The target is Protease synthase and sporulation negative regulatory protein PAI 1, from Pseudoalteromonas.

Target sequence: MPNATIRPAVPSDALKLAALSIQVWLDTYAVQGLRQEYAEYALSTFTETYFISLLQQEEISIYIATHQGAIQGYIQANRHSRYHQQDLGFEVERLYVLGRFQGCGIGRRLLSHMVDKLGERYWLYTWVENESNRFYEKLGLALIGKHRFQFHQWEIENNVYHAQGISHTAL

Starting minibinder: NEDREELERILEELLEEALKFFEETGVDIVPIRLYRRLNGRIYMVDVFIYRDGDGYVVETSIEEVDYYFR

All structures and binding outcomes here are computed predictions; none comes from a laboratory measurement.

Problem: What does E17D do in the binder's first helix?

Solution: It is predicted to weaken binding sharply. In the starting design, our baseline, E17 forms a salt bridge with target R148, whereas the variant has no reliable binding pose. Aspartate keeps the charge but is one carbon shorter, so reach probably matters.

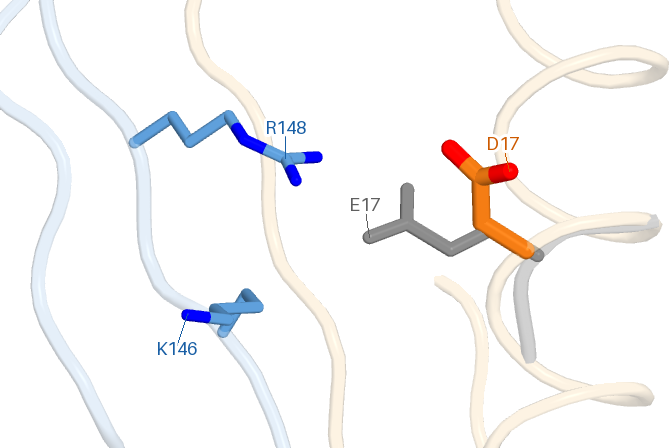
E17D overlaid on the baseline pose near target K146 and R148, with the old side chain gray, the new one orange and target residues blue. Throughout, dashed lines are the polar contacts of just the one model drawn; the discussion ignores those that don't recur across predictions.

Problem: How does a bulky aromatic, E17W, fare there?

Solution: The predicted effect is negative. Tryptophan has no negative charge to pair with target R148, a likely cause, although the variant's placement is too uncertain to read its contacts. The baseline keeps E17.

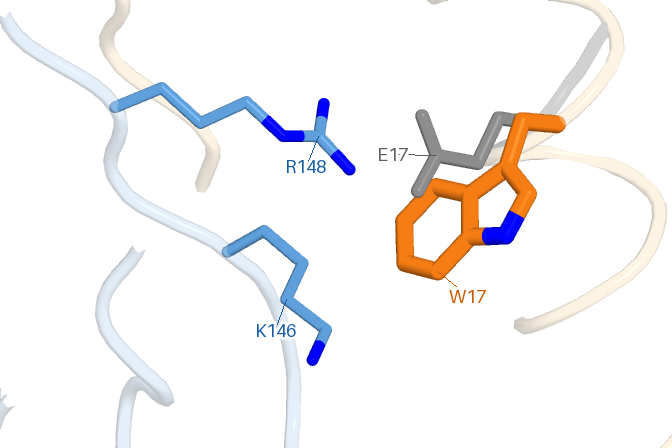
E17W overlaid on the baseline pose, beside target K146 and R148.

Problem: What follows from R33M in the binder's first strand?

Solution: This edit is predicted to be strongly deleterious and is dropped. R33 rests against target Y83, and its backbone hydrogen-bonds to target Y83, K146 and R148. Methionine could in principle keep those backbone bonds, so the contacts do not explain why no dependable pose emerges.

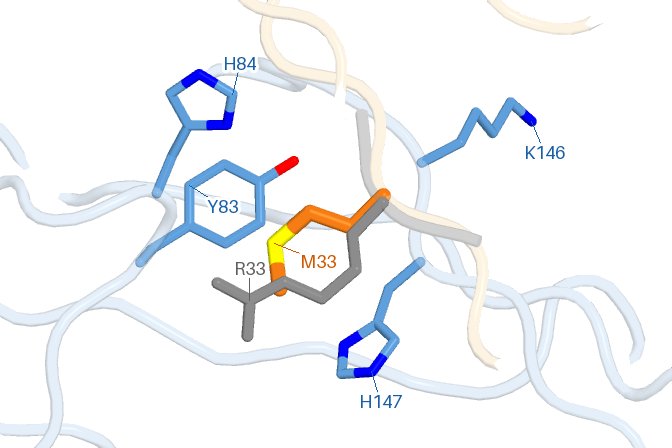
R33M with target Y83, H84, K146 and H147.

Problem: Does E59T, in the third strand, change anything?

Solution: It is predicted to be neutral, and the baseline stands. Threonine still touches target H84 but gives up glutamate's hydrogen bond to it, which suggests that the bond contributes little.

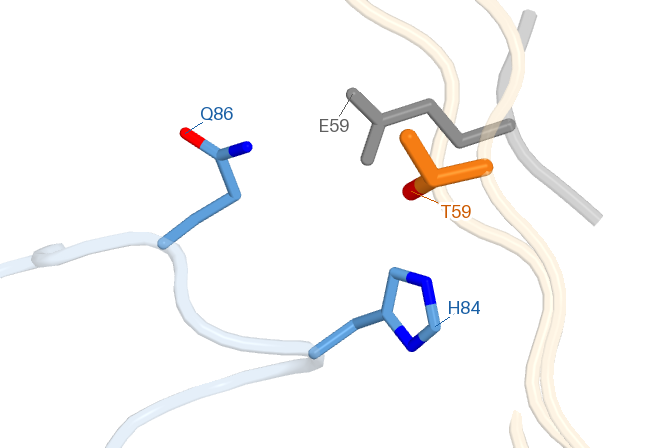
E59T next to target H84 and Q86.

Problem: What happens with P31V in the first strand?

Solution: It is predicted to strengthen binding greatly and becomes the baseline. Valine loses proline's contact with target G145 but still sits against target Y83, I144 and V160. It also keeps the backbone hydrogen bond with target K146 and adds one with I144. Proline has no amide hydrogen to donate, while valine has one and favors β-strands, so the gain plausibly comes from fuller pairing between the binder and target strands.

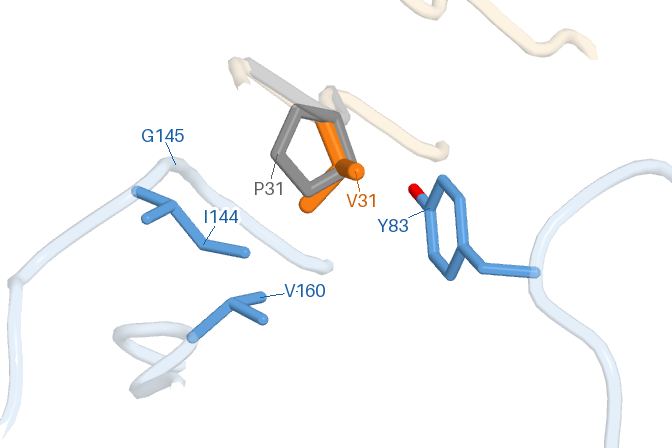
P31V among target Y83, I144, G145 and V160.

Problem: How does V30W/R33I/Y67S, spanning the first strand and the C-terminal loop, compare?

Solution: Predicted binding is much weaker, and the variant is set aside. W30 spreads over target L143 through K146, where valine only grazed I144, but binder F21 loses its hold on target L143 and I144. I33 keeps the strand pairing without the backbone bond to target Y83, and S67 gives up tyrosine's contacts with target F149 and Q150. Tryptophan may crowd out F21, but no single edit can be blamed.

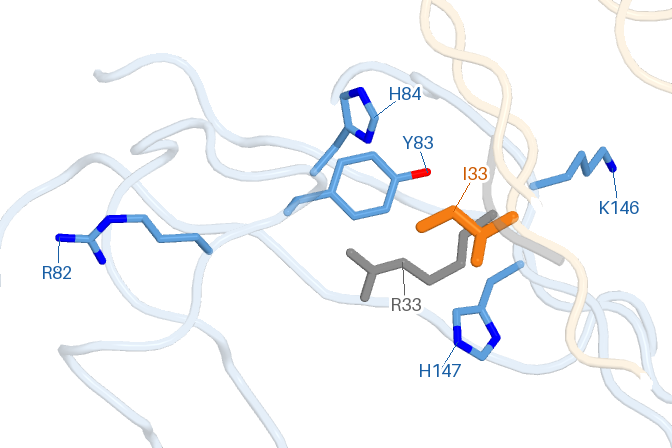
R33I with target R82, Y83, H84, K146 and H147.

Problem: What about F21V/I29E/L34F, across the first helix and first strand?

Solution: The predicted effect is strongly negative, so the baseline stays. There, binder F21 covers target L143 and I144, binder I29 meets target L88, and binder L34 lies along target R148. Shrinking one hydrophobic side chain and charging another could both be costly, but the variant has no trustworthy pose and the edits cannot be separated.

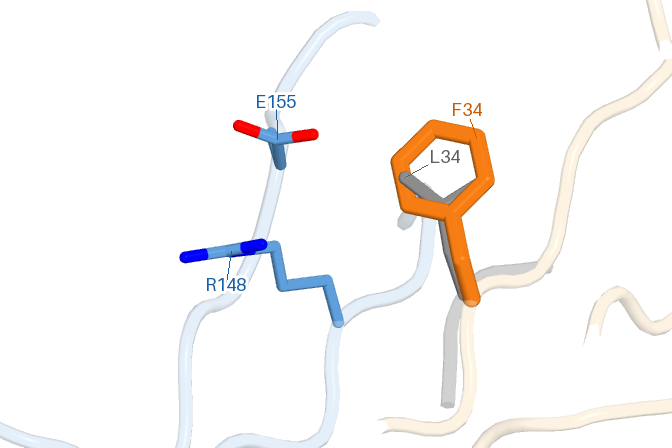
L34F overlaid on the baseline pose, near target R148 and E155.

Problem: Does R36K in the first strand matter?

Solution: Predicted binding is essentially unchanged, and R36 stays. Arginine only brushes target Q150, and lysine keeps the charge while making no lasting contact, so little appears to be at stake.

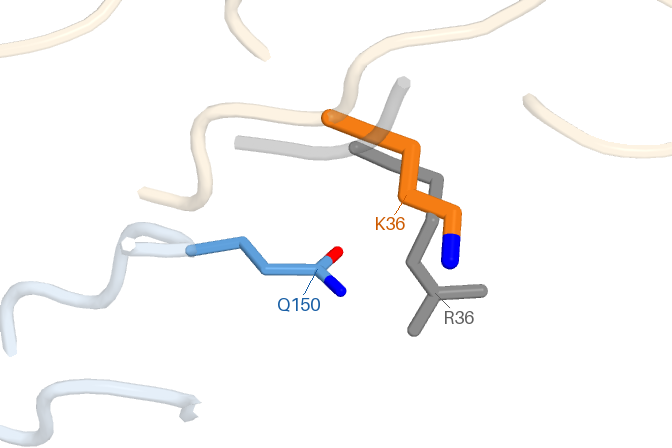
R36K near target Q150.

Problem: What does the polar edit F21Q do in the first helix?

Solution: It is predicted to weaken binding and is not kept. Phenylalanine presses against target L143 and I144, whereas glutamine merely skims them and G145. A polar amide is probably a poorer partner for these nonpolar side chains, and a new hydrogen bond from binder R33 to the backbone of target R82 does not appear to compensate.

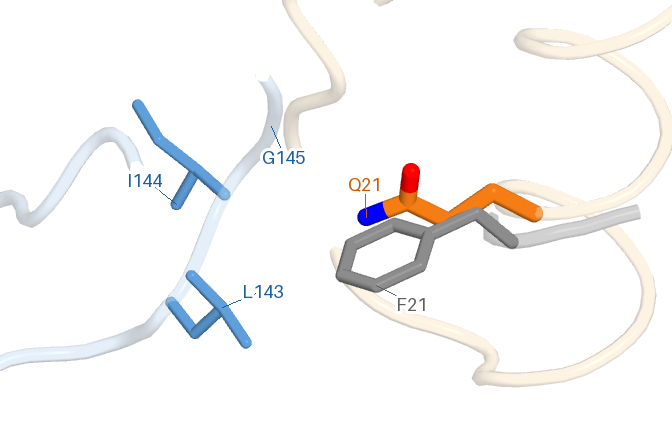
F21Q facing target L143, I144 and G145.

Problem: How does I32F play out in the first strand?

Solution: The edit is predicted to be beneficial and joins P31V in the baseline. Isoleucine hardly reaches target Y83, K146 and R148, while phenylalanine settles onto target G145 and K146. Binder F21 now meets G145 too. Glycine has no side chain, so it likely leaves a flat patch that a ring can cover.

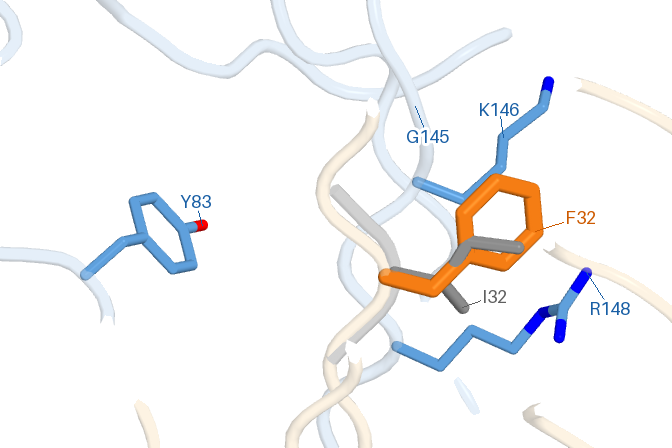
I32F with target Y83, G145, K146 and R148.

Problem: What comes of F21I/R37Y/D46E, in the first helix and the first two strands?

Solution: The combination is predicted to be highly deleterious and is discarded. I21 loses phenylalanine's contacts with target L143 through G145, and binder I29 leaves target L88. Y37, like arginine, scarcely meets target Q150. E46 adds contact with target Y83 and a hydrogen bond to target H84. The lost hydrophobic packing may outweigh these additions, though this variant alone cannot show it.

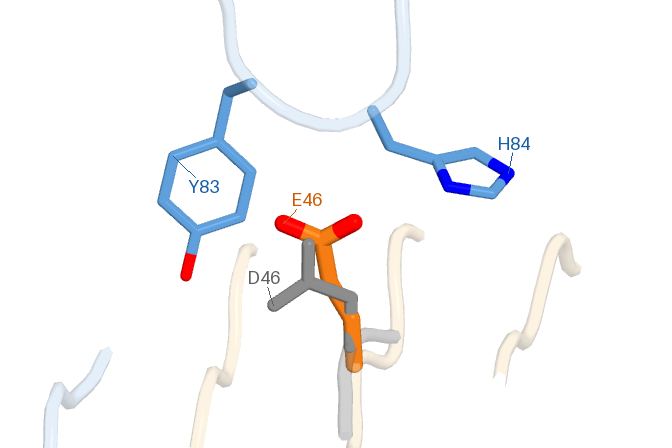
D46E beside target Y83 and H84.

Problem: What is the effect of Y35D, further along the first strand?

Solution: The predicted effect is negative, so Y35 remains. Both residues pair with the backbone of target R148 and touch target F149, although binder R70 loses its hydrogen bond to target Y125 in the variant. The local contacts do not explain the result; perhaps a small, charged side chain suits the F149 ring less than tyrosine does.

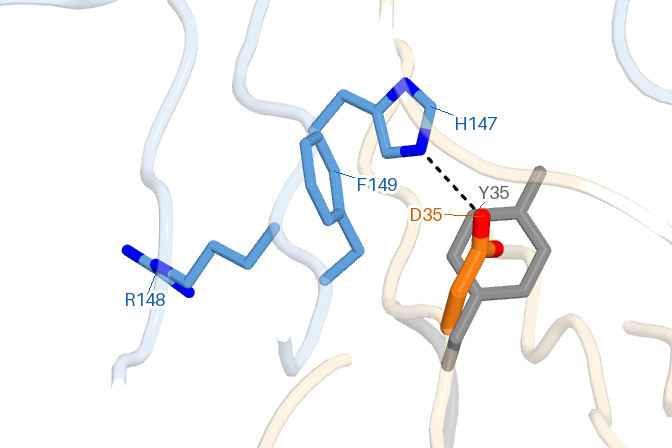
Y35D alongside target H147, R148 and F149.

Problem: How does the design respond to F48L in the second strand?

Solution: The edit is predicted to be neutral, and the baseline is unchanged. Leucine keeps contact with target H84 and Q86 but lets go of Y83 and L88, while binder R70 picks up target R94. An aromatic ring seems dispensable here.

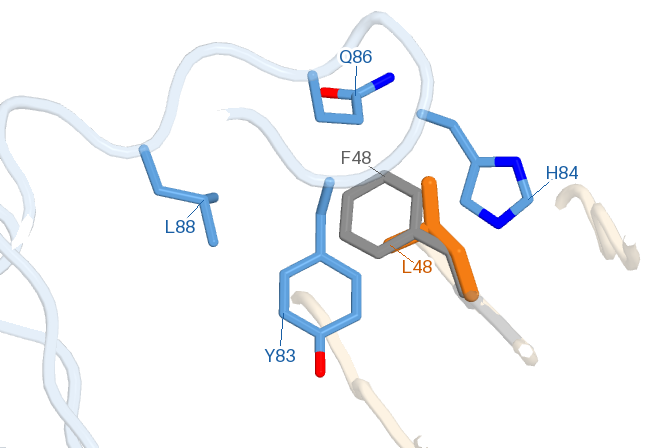
F48L with target Y83, H84, Q86 and L88.

Problem: What does F21I do on its own?

Solution: It is predicted to weaken binding severely, and F21 stays. Isoleucine makes no stable contact where phenylalanine covers target L143, I144 and G145. Being hydrophobic is apparently not enough: the shorter, branched side chain probably cannot span the gap from the helix. This edit could by itself account for the result of F21I/R37Y/D46E.

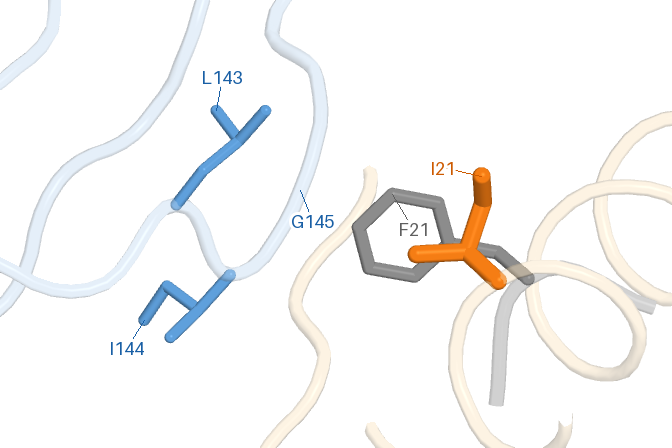
F21I opposite target L143, I144 and G145.

Problem: Where does F32N/R33K/Y67E, in the first strand and the C-terminal loop, lead?

Solution: The variant is predicted to be deleterious and is not adopted. N32 trades the ring's packing against target G145 and K146 for a hydrogen bond to target R148. K33 keeps the strand pairing but loses target H147, and E67 lacks tyrosine's faint contact with target Y41. Elsewhere, hydrogen bonds to target H84 appear while packing against target W25 and L88 disappears. Losing F32 is a plausible cause, but it is not isolated.

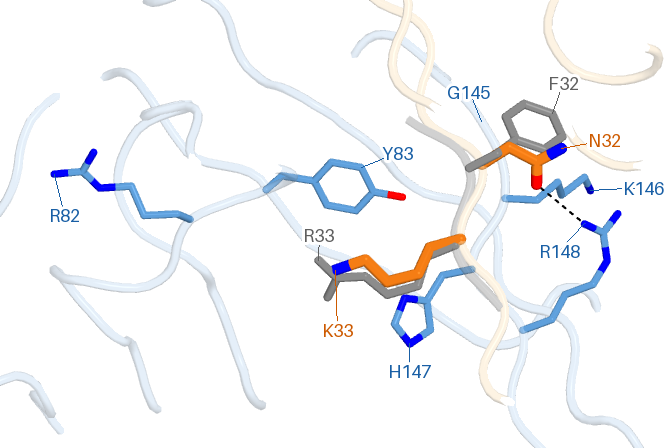
F32N/R33K with target R82, Y83 and G145 through R148.

Problem: What results from F48L/R51K/Y68A, in the second strand and the C-terminal loop?

Solution: The predicted effect is positive, and all three edits enter the baseline. L48 touches target Y83 and Q86 but no longer H84 or L88, and position 51 has no persistent target contact before or after. A68 keeps tyrosine's contact with target Q150 and adds a backbone hydrogen bond to it, although binder F69 loses its bond to target Y41 and binder R70 its packing against target E93. Since F48L alone is predicted to be neutral, the new bond is an appealing explanation, but Y68A is never tested separately.

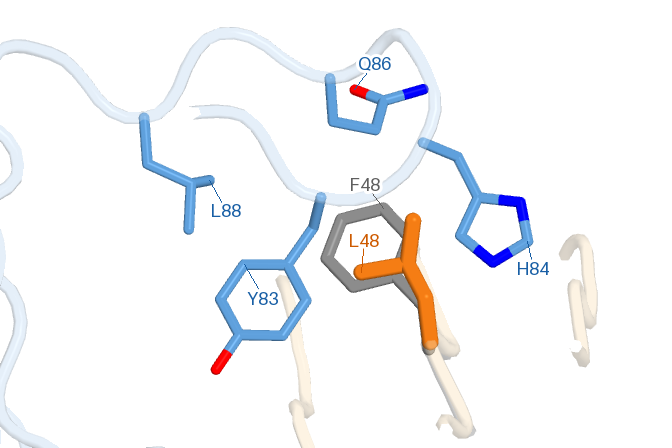
F48L amid target Y83, H84, Q86 and L88.

Problem: What does E17A do in the first helix of this baseline?

Solution: It is predicted to weaken binding greatly, so E17 is retained. Alanine cannot form the salt bridge with target R148, and the backbone bonds from binder R37 and A68 to target Q150 also vanish. Together with E17D and E17W, this suggests that the position needs both glutamate's charge and its length.

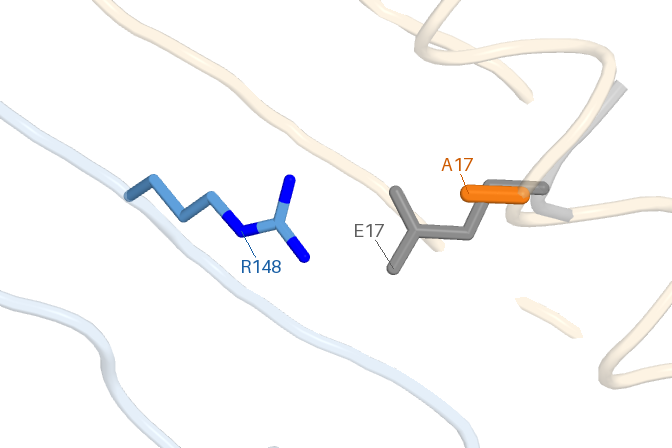
E17A near target R148.

The best design overall carries P31V/I32F/F48L/R51K/Y68A and is predicted to bind far more strongly than the starting design, through a confidently modelled interface.

Final sequence: NEDREELERILEELLEEALKFFEETGVDIVVFRLYRRLNGRIYMVDVLIYKDGDGYVVETSIEEVDYAFR

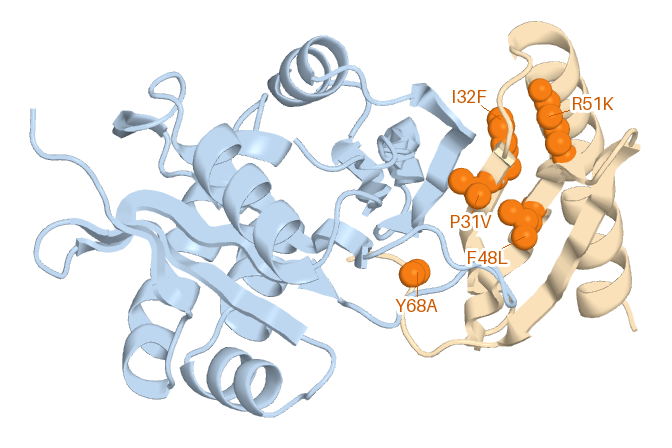
The final complex, with the target pale blue, the binder pale orange and the side chains that differ from the start as orange spheres.

For this target, the predictions favor a binder strand that pairs with the target backbone at I144, K146 and R148, here through binder positions 31, 33 and 35. They prefer valine, with its free backbone amide, over proline at 31, and an aromatic ring at 32 over target G145. Arginine at 33 and tyrosine at 35 are also preferred, for less clear reasons. From the binder's helix, they favor glutamate at 17 to reach target R148 and phenylalanine at 21 to cover target L143 through G145.

In the best design's C-terminal loop, A68 pairs with target Q150, and binder F69 nestles among target W25, Y29, Y41, F149, F151 and I156, though no edit tests F69. Binder positions 36, 48 and 59 tolerate the single edits tried. The predictions argue against shortening or neutralizing binder E17, putting smaller or polar residues at 21, placing aspartate at 35, and giving up hydrophobic packing in exchange for hydrogen bonds to target H84.